# Substitutions in a nanobody against a septum formation-related protein

The nanobody covered a surface of strands and flanking loops, where aromatic side chains lay among acidic ones, on a septum formation-related domain-containing protein from an Actinomycetes bacterium. All structures and outcomes were predicted rather than measured, and real binding may differ.

Target sequence: MRFRLTAASSVAIALAIGVSGCTTLGTLYEAYGPKPSATPIATPSFAPTGLIVLETGDCLDRAALEDDDRDTDPFVDCAEPHDLEVYVSYDLEGTREYPSVETIVADATAQCASYFTPFVGLDFGISILDFVFYYPTETSWAAGDRGVNCAVFDPYGSVEGTLKGAAY

Starting nanobody: QVQLQESGGGLVQPGGSLRLSCTASESLLRISFMGWYRQISGKERELVARIKIAGGLTDYSDSVKGRFTITRDNTKNTVYLQMNSLKRGDTAVYYCNAFLWADGKFKDIWGQGTQVTVSS

The predicted pose of the binder on its target:
């Protein structure tokens, strides 16, 4: 289960006018830049219910993140080998009714691709890097979760250090 | 659940050509990478060629560069491996692979494998 703690809903509404990707990208690119270390890298909570909160700048071990038993902490220091790096977090728009998974996937694919280029420093279509995203379930949506987290990975394996500006 | 159907293997003489096909049961647009791996008898499975579905970026092992070409046809949900100038060392079982994100997890989907034999 995932949820986002950001109150970005009002900002997202204002950015609806700037659905032009460039303005949105520029804003989120600066949010990525000198991300303060003081953003709590909340010790990821492996609550008995298995809630995991992802935030921009998180570096993750894939196997631990995907472990249904939640025996292993998926969060790792970005200087250490990791499989995923969260490069943008945003909220889906919508009402109480859960949009189809197809609708969510289409939106997240477009948004994550648009934020990828300024983060990595190379167009998504020509980079060997790729992204995945985490999105609300029907259950978490009913509880108010609207969050999407875009995470970048190298298909050849783990990386050390941030992929910001990696330009490959 | 994505499934992969492979075809195109067989017996060929050195210097010959084969074309492998791999058709996905769902749209390729749900797939990050597709590719071909091979297992030479007595060795570990190794990457041959891979294509990033978004944008079409390709990657090849050094042993096949210039001889093999991977392409995609999104309208047929199919990836092709054109293998030219085949050598005896290319004899292997070739596996199609799809790497995708679904249900909050990375998934590797494998084809059943197709035998390629290069022999005089």
């Amino acid at each position: 289960m995932r949820f986002r703690l950001t109150a970005a809903s009002s900002v997202a509404i204002a950015l609806a006018i700037g659905v032009s990707g460039c303005t949105t990208l520029g804003t989120l690119y600066e949010a990525y830049g000198p991300k303060p270390s003081a953003t709590p890298i909340a010790t990821p909570s492996f609550a008995p219910t298995g809630l995991i909160v992802l935030e921009t700048g998180d570096c993750l071990d894939r196997a631990a993140l995907e472990d249904d038993d939640r025996d292993t902490d998926p969060f790792v220091d970005c200087a250490e080998p990791h499989d995923l790096e969260v490069y943008v977090s945003y909220d889906l728009e919508g009402t109480r009714e859960y949009p189809s998974v197809e609708t969510i996937v289409a939106d997240a694919t477009a948004q994550c691709a648009s934020y990828f280029t300024p983060f990595v420093g190379l167009d998504f279509g020509i980079s060997i890097l790729d992204f995945v995203f985490y999105y609300p379930t029907e259950t978490s949506w009913a509880a108010g979760d609207r969050g999407v987290n875009c995470a970048v990975f190298d298909p050849y394996g783990s990386v050390e250090g941030t992929l910001k500006g990696a330009a490959y | 659940q994505v499934q992969l159907q492979e075809s195109g293997g067989g017996l060929v003489q050195p210097g010959g050509s084969l074309r492998l096909s791999c058709t996905a049961s769902e749209s390729l647009l749900r797939i990050s990478f597709m590719g071909w791996y091979r297992q030479i008898s007595g060795k570990e499975r190794e990457l041959v060629a891979r294509i990033k579905i978004a944008g079409g970026l390709t990657d090849y092992s050094d042993s096949v560069k210039g001889r093999f070409t991977i392409t995609r046809d999104n309208t047929k949900n199919t990836v092709y491996l054109q293998m030219n100038s085949l050598k005896r060392g290319d004899t292997a079982v070739y596996y199609c692979n799809a790497f995708l994100w679904a249900d909050g997890k990375f998934k590797d989907i494998w084809g059943q494998g197709t035998q390629v034999t290069v022999s005089s």

Numbering ran sequentially along each chain, without an antibody scheme. Substituted residues always belonged to the binder, and each design was built on and compared with the best so far, termed the reference.

## Arg50 to Tyr, Gly55 to Lys, Lys107 to Arg

In CDR2, Arg50 rested against target Tyr156 and Gly55 grazed target Gly125, while Lys107 in CDR3 brushed target Arg62. Relative to the reference, this design was predicted to bind far worse. No reliable pose emerged, leaving the cause unresolved.

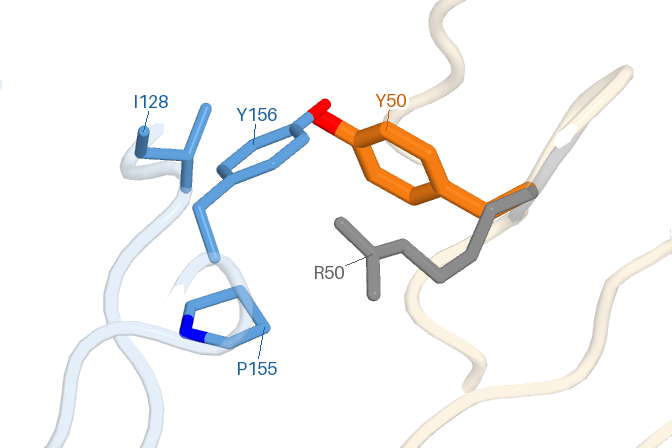
Arg50 to Tyr, overlaid on the reference pose, with the old side chain gray, the new one orange, and target Ile128, Pro155 and Tyr156 blue. Dashes in these pictures mark polar contacts in a single prediction; the text goes by what most predictions agree on, which may be fewer bonds.

## Arg50 to Leu, Lys52 to Tyr, Ala54 to Thr

Arg50 contacted target Tyr156. Lys52 hydrogen-bonded to the target backbone at Phe124, Ser127 and Leu129 and, like Ala54, lay against Phe124. Modeling suggested that these substitutions cost the binder much affinity. Its placement became uncertain, perhaps because tyrosine could not reproduce lysine's hydrogen bonds.

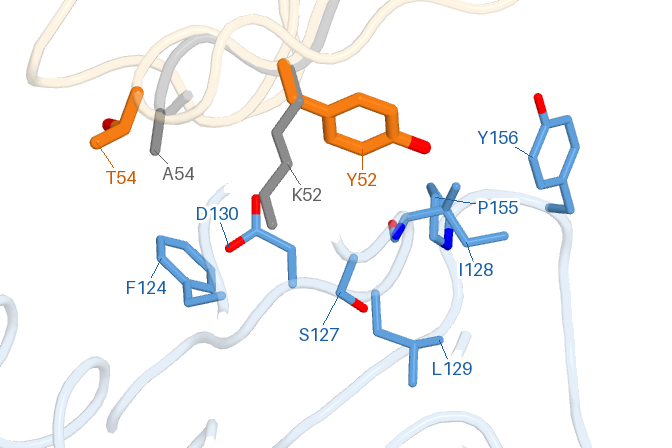
Lys52 to Tyr and Ala54 to Thr, overlaid near target Phe124, Ser127 and Leu129.

## Phe33 to Tyr, Leu57 to Phe, Lys105 to Arg

Phe33 in CDR1 touched target Asp130 and Pro155, and Leu57 in CDR2 met target Ile128. Lys105 in CDR3 lay against target Glu66 and formed a salt bridge with Asp68. Together, the substitutions yielded a much tighter predicted binder, which became the reference.

Tyr33 and Arg105 gained hydrogen bonds to the target backbone at Ile128 and Glu66, respectively, while Phe57 still met Ile128 and the salt bridge persisted. The hydroxyl and guanidinium donors plausibly helped, although neither was tested alone.

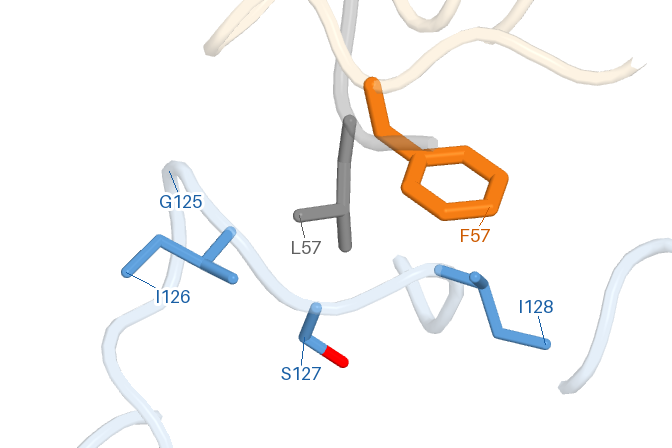
Leu57 to Phe beside target Gly125 through Ile128.

## Leu29 to Gly, Ser32 to Thr, Arg105 to Thr

In CDR1, Leu29 had no steady contact and Ser32 hydrogen-bonded to target Asp130; Arg105 engaged target Glu66 and Asp68. Compared with the reference, this design was expected to bind much more weakly. It lacked a dependable pose, possibly because short, neutral Thr105 could not replace the salt bridge.

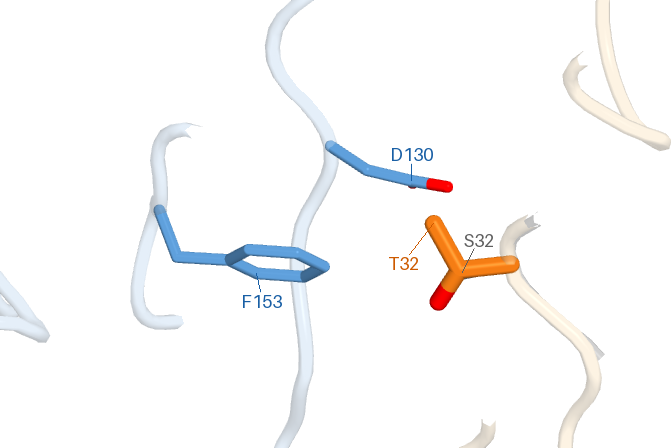
Ser32 to Thr, overlaid near target Asp130 and Phe153.

## Phe57 to Ala

Phe57 leaned on target Ile128. Modeling suggested that, upon its truncation to alanine, affinity fell sharply. No trustworthy pose remained, so this reference may have depended on the ring's hydrophobic contact.

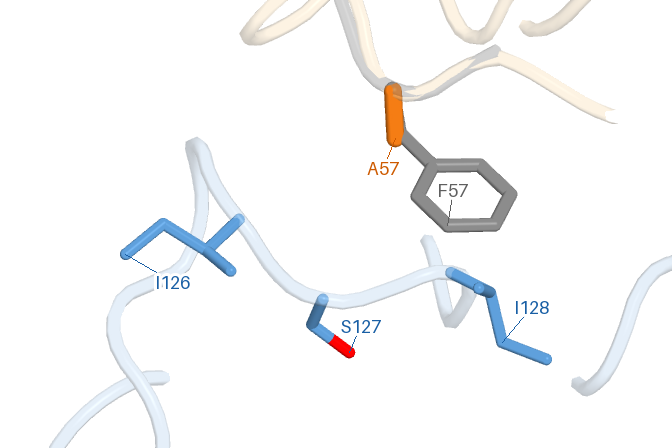
Phe57 to Ala, overlaid near target Ile126, Ser127 and Ile128.

## Glu26 to His, Leu29 to Ile, Arg30 to Leu

Of these CDR1 residues, only Arg30 steadily engaged the target, pairing with Asp130, bonding to the Phe131 backbone and lying against Phe131 and Phe133. The substitutions yielded a looser predicted binder. The pose shifted, with Ile29 and Leu30 merely grazing the target around Ile13. Losing arginine's charge pairing was a likely contributor.

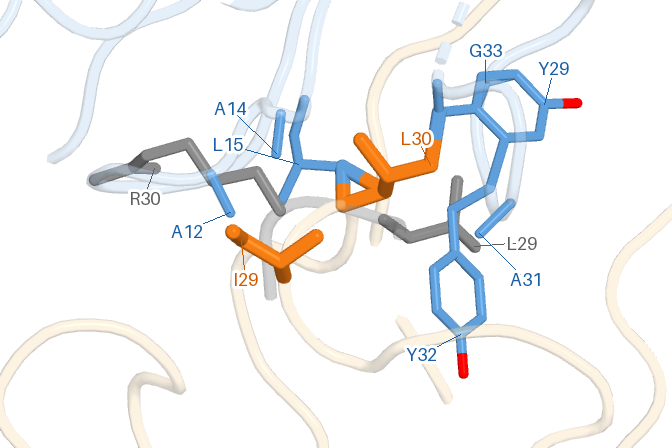
Arg30 to Leu and Leu29 to Ile, with target Ala12, Ala14 and Leu15.

## Arg30 to Ile, Tyr33 to Trp, Asp103 to Thr

Arg30 paired with target Asp130, Tyr33 bonded to target Ile128, and Asp103 in CDR3 had no stable partner. Relative to the reference, predicted binding was far worse. The pose was unresolved, perhaps reflecting the removal of two polar anchors.

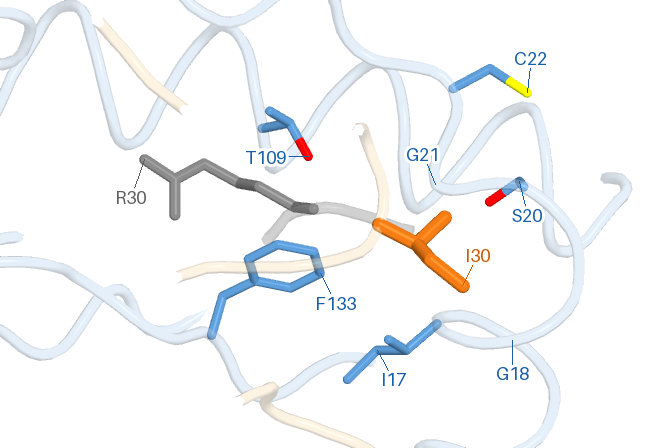
Arg30 to Ile, with target Ile17, Thr109 and Phe133.

## Glu26 to Val, Arg30 to Asn, Ala54 to Phe

Glu26 made no lasting contact, whereas Arg30 engaged target Asp130 and Ala54 abutted target Phe124. Modeling indicated a large loss of affinity upon these substitutions. No pose was convincing; a missing salt bridge or crowding by Phe54 could have been responsible.

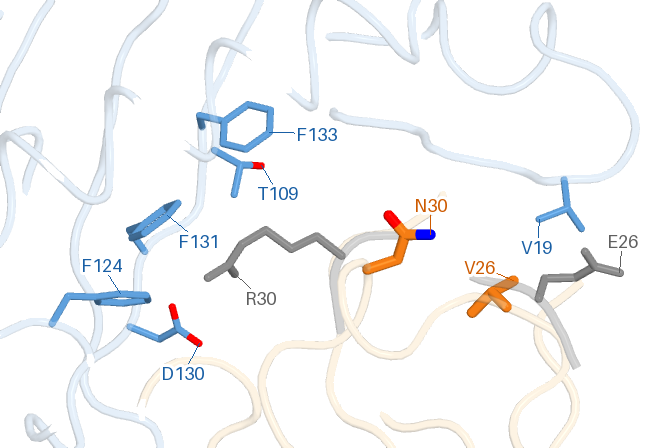
Arg30 to Asn and Glu26 to Val, overlaid near target Asp130, Phe131 and Phe133.

## Ala102 to Tyr

Ala102 in CDR3 had no consistent target contact. Tyrosine here yielded a binder predicted to be roughly equivalent, and the reference was kept. Although the pose shifted, Tyr102 also found no partner, which probably explained the neutral result.

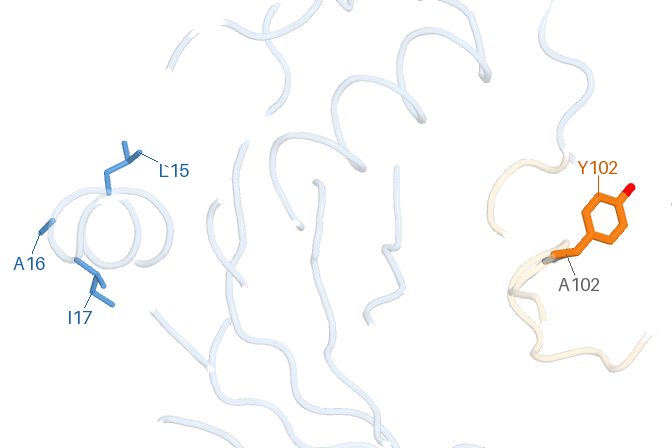
Ala102 to Tyr, with target Leu15, Ala16 and Ile17.

## Gly104 to Met

Gly104 in CDR3 likewise lacked a steady contact. Relative to the reference, the methionine design was predicted to bind better, and it was carried forward. Met104 settled against target Tyr134 and Tyr135, where its flexible, sulfur-containing side chain presumably buried additional aromatic surface.

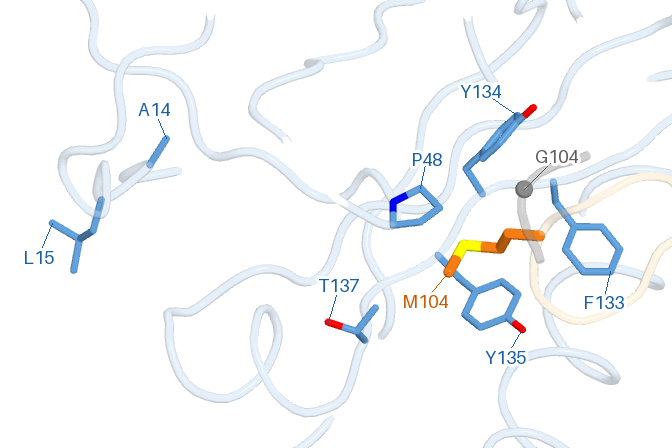
Gly104 to Met beside target Phe133, Tyr134 and Tyr135.

## Ala54 to Gly, Gly55 to Phe, Phe99 to Tyr

Ala54 touched target Phe124, Gly55 skimmed target Gly125, and Phe99 in CDR3 met target Phe153. Modeling suggested that the substituted binder lost much affinity. It adopted a different pose, with Phe55 against target residues including Thr109 and Phe131, and Tyr99 against target Ile126. The added bulk may have been incompatible with the earlier fit.

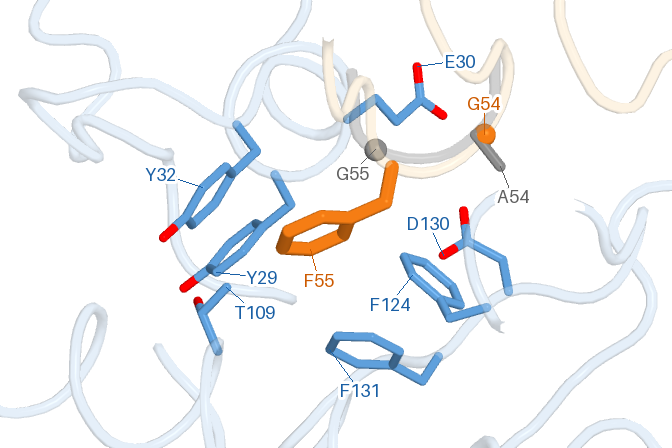
Gly55 to Phe and Ala54 to Gly near target Thr109, Phe124 and Phe131, with the reference overlaid.

## Phe57 to Ala alongside Met104

Phe57 still rested on target Ile128. Applied to this binder, alanine yielded about the same predicted affinity, and the reference stood. Ala57 kept the Ile128 contact. Given the earlier result, Met104 may have made the ring dispensable by anchoring the binder elsewhere.

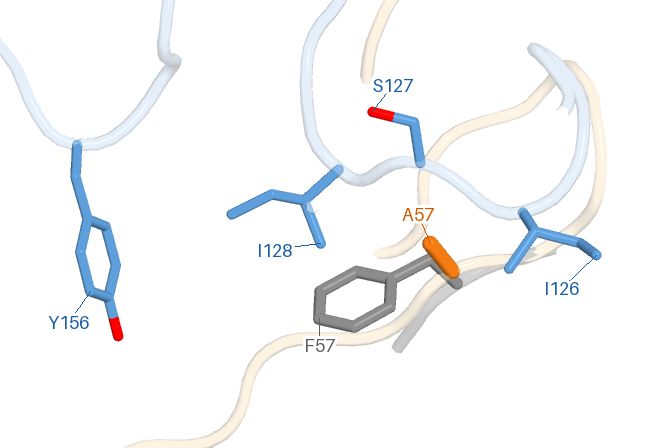
Phe57 to Ala, with target Ile128 and Tyr156.

## Ser32 to Trp

Ser32 hydrogen-bonded to target Asp130. Compared with the reference, the tryptophan design was predicted to bind far worse. Trp32 met target Thr109, Ala113 and Phe124 in a different pose, suggesting that an indole could not fit the small polar site.

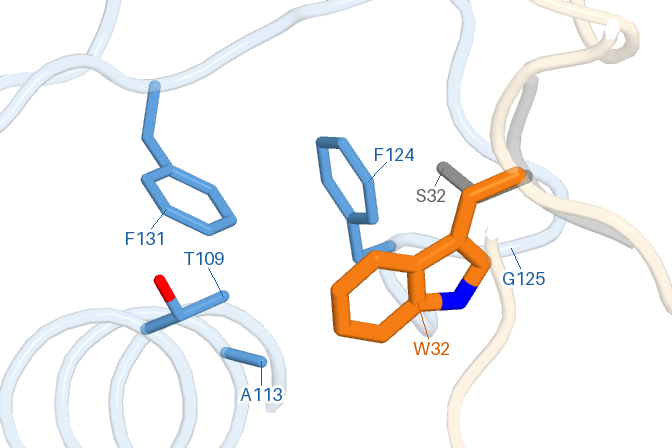
Ser32 to Trp near target Thr109, Ala113 and Phe124, with the reference overlaid.

## Phe57 to Ile, Trp101 to Val, Phe106 to Gln

Phe57 touched target Ile128. In CDR3, Trp101 covered target Val132 through Tyr134, and Phe106 nestled among target Arg62, Leu84, Val132 and Phe153. Modeling pointed to a steep drop in affinity upon their replacement. The binder could not be placed reliably, plausibly because two large rings had left the hydrophobic strands.

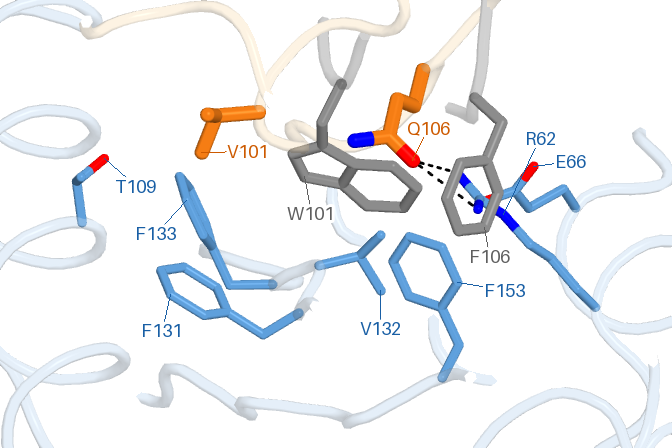
Phe106 to Gln and Trp101 to Val, with target Val132, Phe133 and Phe153.

## Tyr33 to Glu, Asp103 to Tyr, Arg105 to Gln

Tyr33 contacted target Ile128 and Pro155, Asp103 brushed target Tyr135, and Arg105 held target Glu66 and Asp68. The substitutions yielded a far looser predicted binder. Its pose was uncertain; Glu33 may have been repelled by the acidic surface, and Gln105 could form no salt bridge.

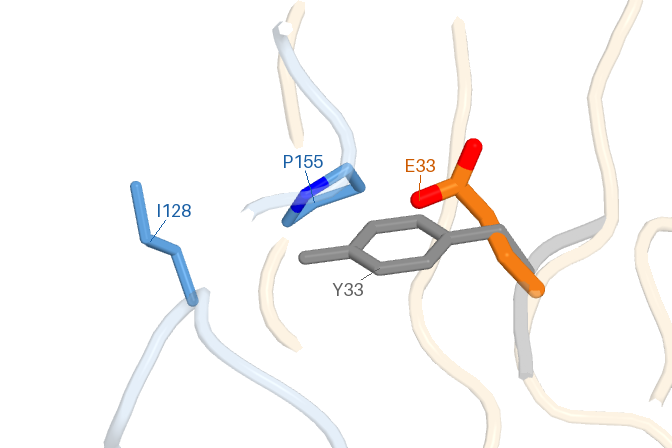
Tyr33 to Glu, overlaid near target Ile128 and Pro155.

## Ala54 to Gly, Gly56 to Thr, Phe57 to Ala

Along CDR2, Ala54 met target Phe124, Gly56 grazed target Gly125, and Phe57 touched target Ile128. This design was predicted to bind better than the reference, which it replaced.

Thr56 hydrogen-bonded to the Gly125 backbone through both its main chain and its hydroxyl. Ala57 retained Ile128, although Gly54 made only glancing contacts and binder Arg50 left target Tyr156. The new bonds may have outweighed these losses, but Thr56 was not tested alone.

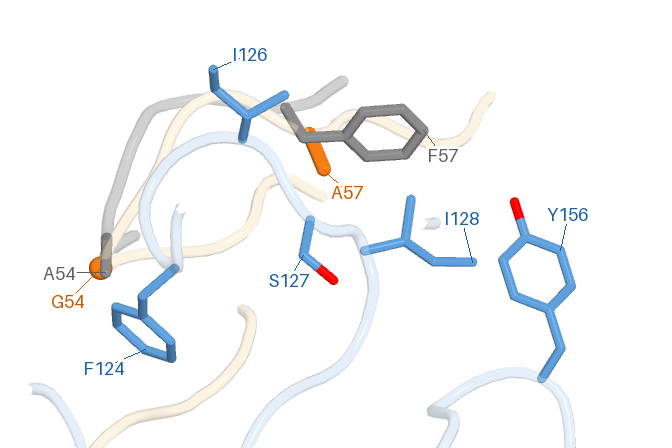
Phe57 to Ala and Ala54 to Gly, with target Phe124, Ile128 and Tyr156.

## Arg30 to Lys, Gly54 to Ser, Phe106 to Tyr

Arg30 paired with target Asp130, Gly54 skimmed target Phe124 and Gly125, and Phe106 sat against target Leu84, Val132 and Phe153. Modeling suggested that these conservative substitutions greatly reduced affinity. No dependable pose revealed why, although the Tyr106 hydroxyl might have been ill suited to its largely nonpolar surroundings.

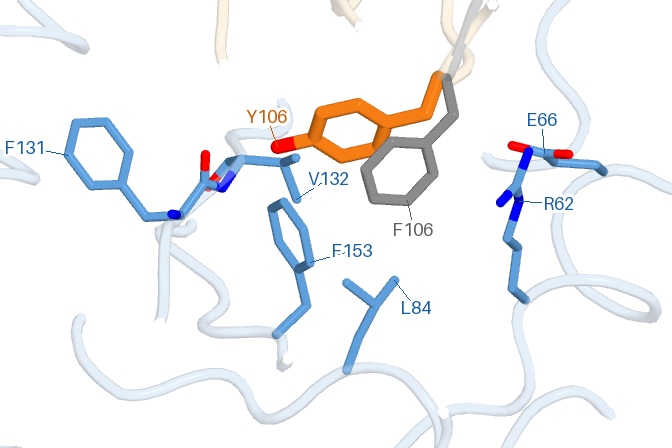
Phe106 to Tyr, overlaid near target Leu84, Val132 and Phe153.

## The resulting design and the target's preferences

The best design combined Phe33 to Tyr, Ala54 to Gly, Gly56 to Thr, Leu57 to Ala, Gly104 to Met and Lys105 to Arg. It had a confidently modeled interface and was predicted to bind far better than the starting nanobody.

Final nanobody: QVQLQESGGGLVQPGGSLRLSCTASESLLRISYMGWYRQISGKERELVARIKIGGTATDYSDSVKGRFTITRDNTKNTVYLQMNSLKRGDTAVYYCNAFLWADMRFKDIWGQGTQVTVSS

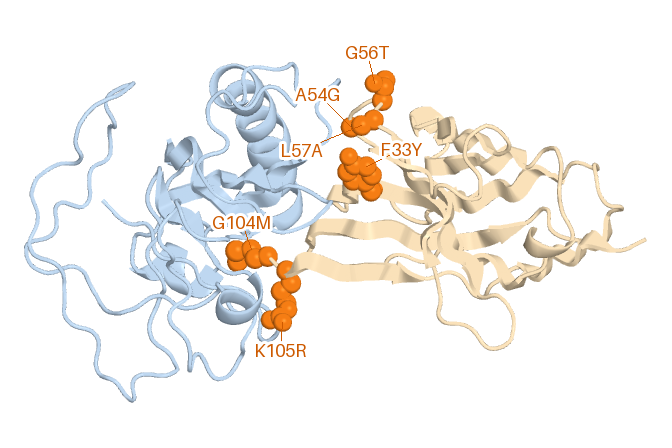
The final complex, with the target pale blue, the binder pale orange and substituted side chains as orange spheres.

The predictions favored hydrophobic CDR3 side chains on and beside the target's strands: Phe99, Trp101, Phe106 and Met104, the only substitution to help on its own. Around them, binder Arg30 and Ser32 engaged target Asp130, and binder Arg105 paired with target Asp68. Hydrogen-bond donors at binder Tyr33, Lys52 and Thr56 held the backbone of the target loop from Phe124 to Leu129.

The predictions disfavored tryptophan at binder position 32 and tolerated alanine at 57 only once Met104 was present. They also argued against removing the basic anchors, altering the CDR3 rings or adding bulk at 54 and 55, although that evidence came from combined substitutions and implicated no single residue.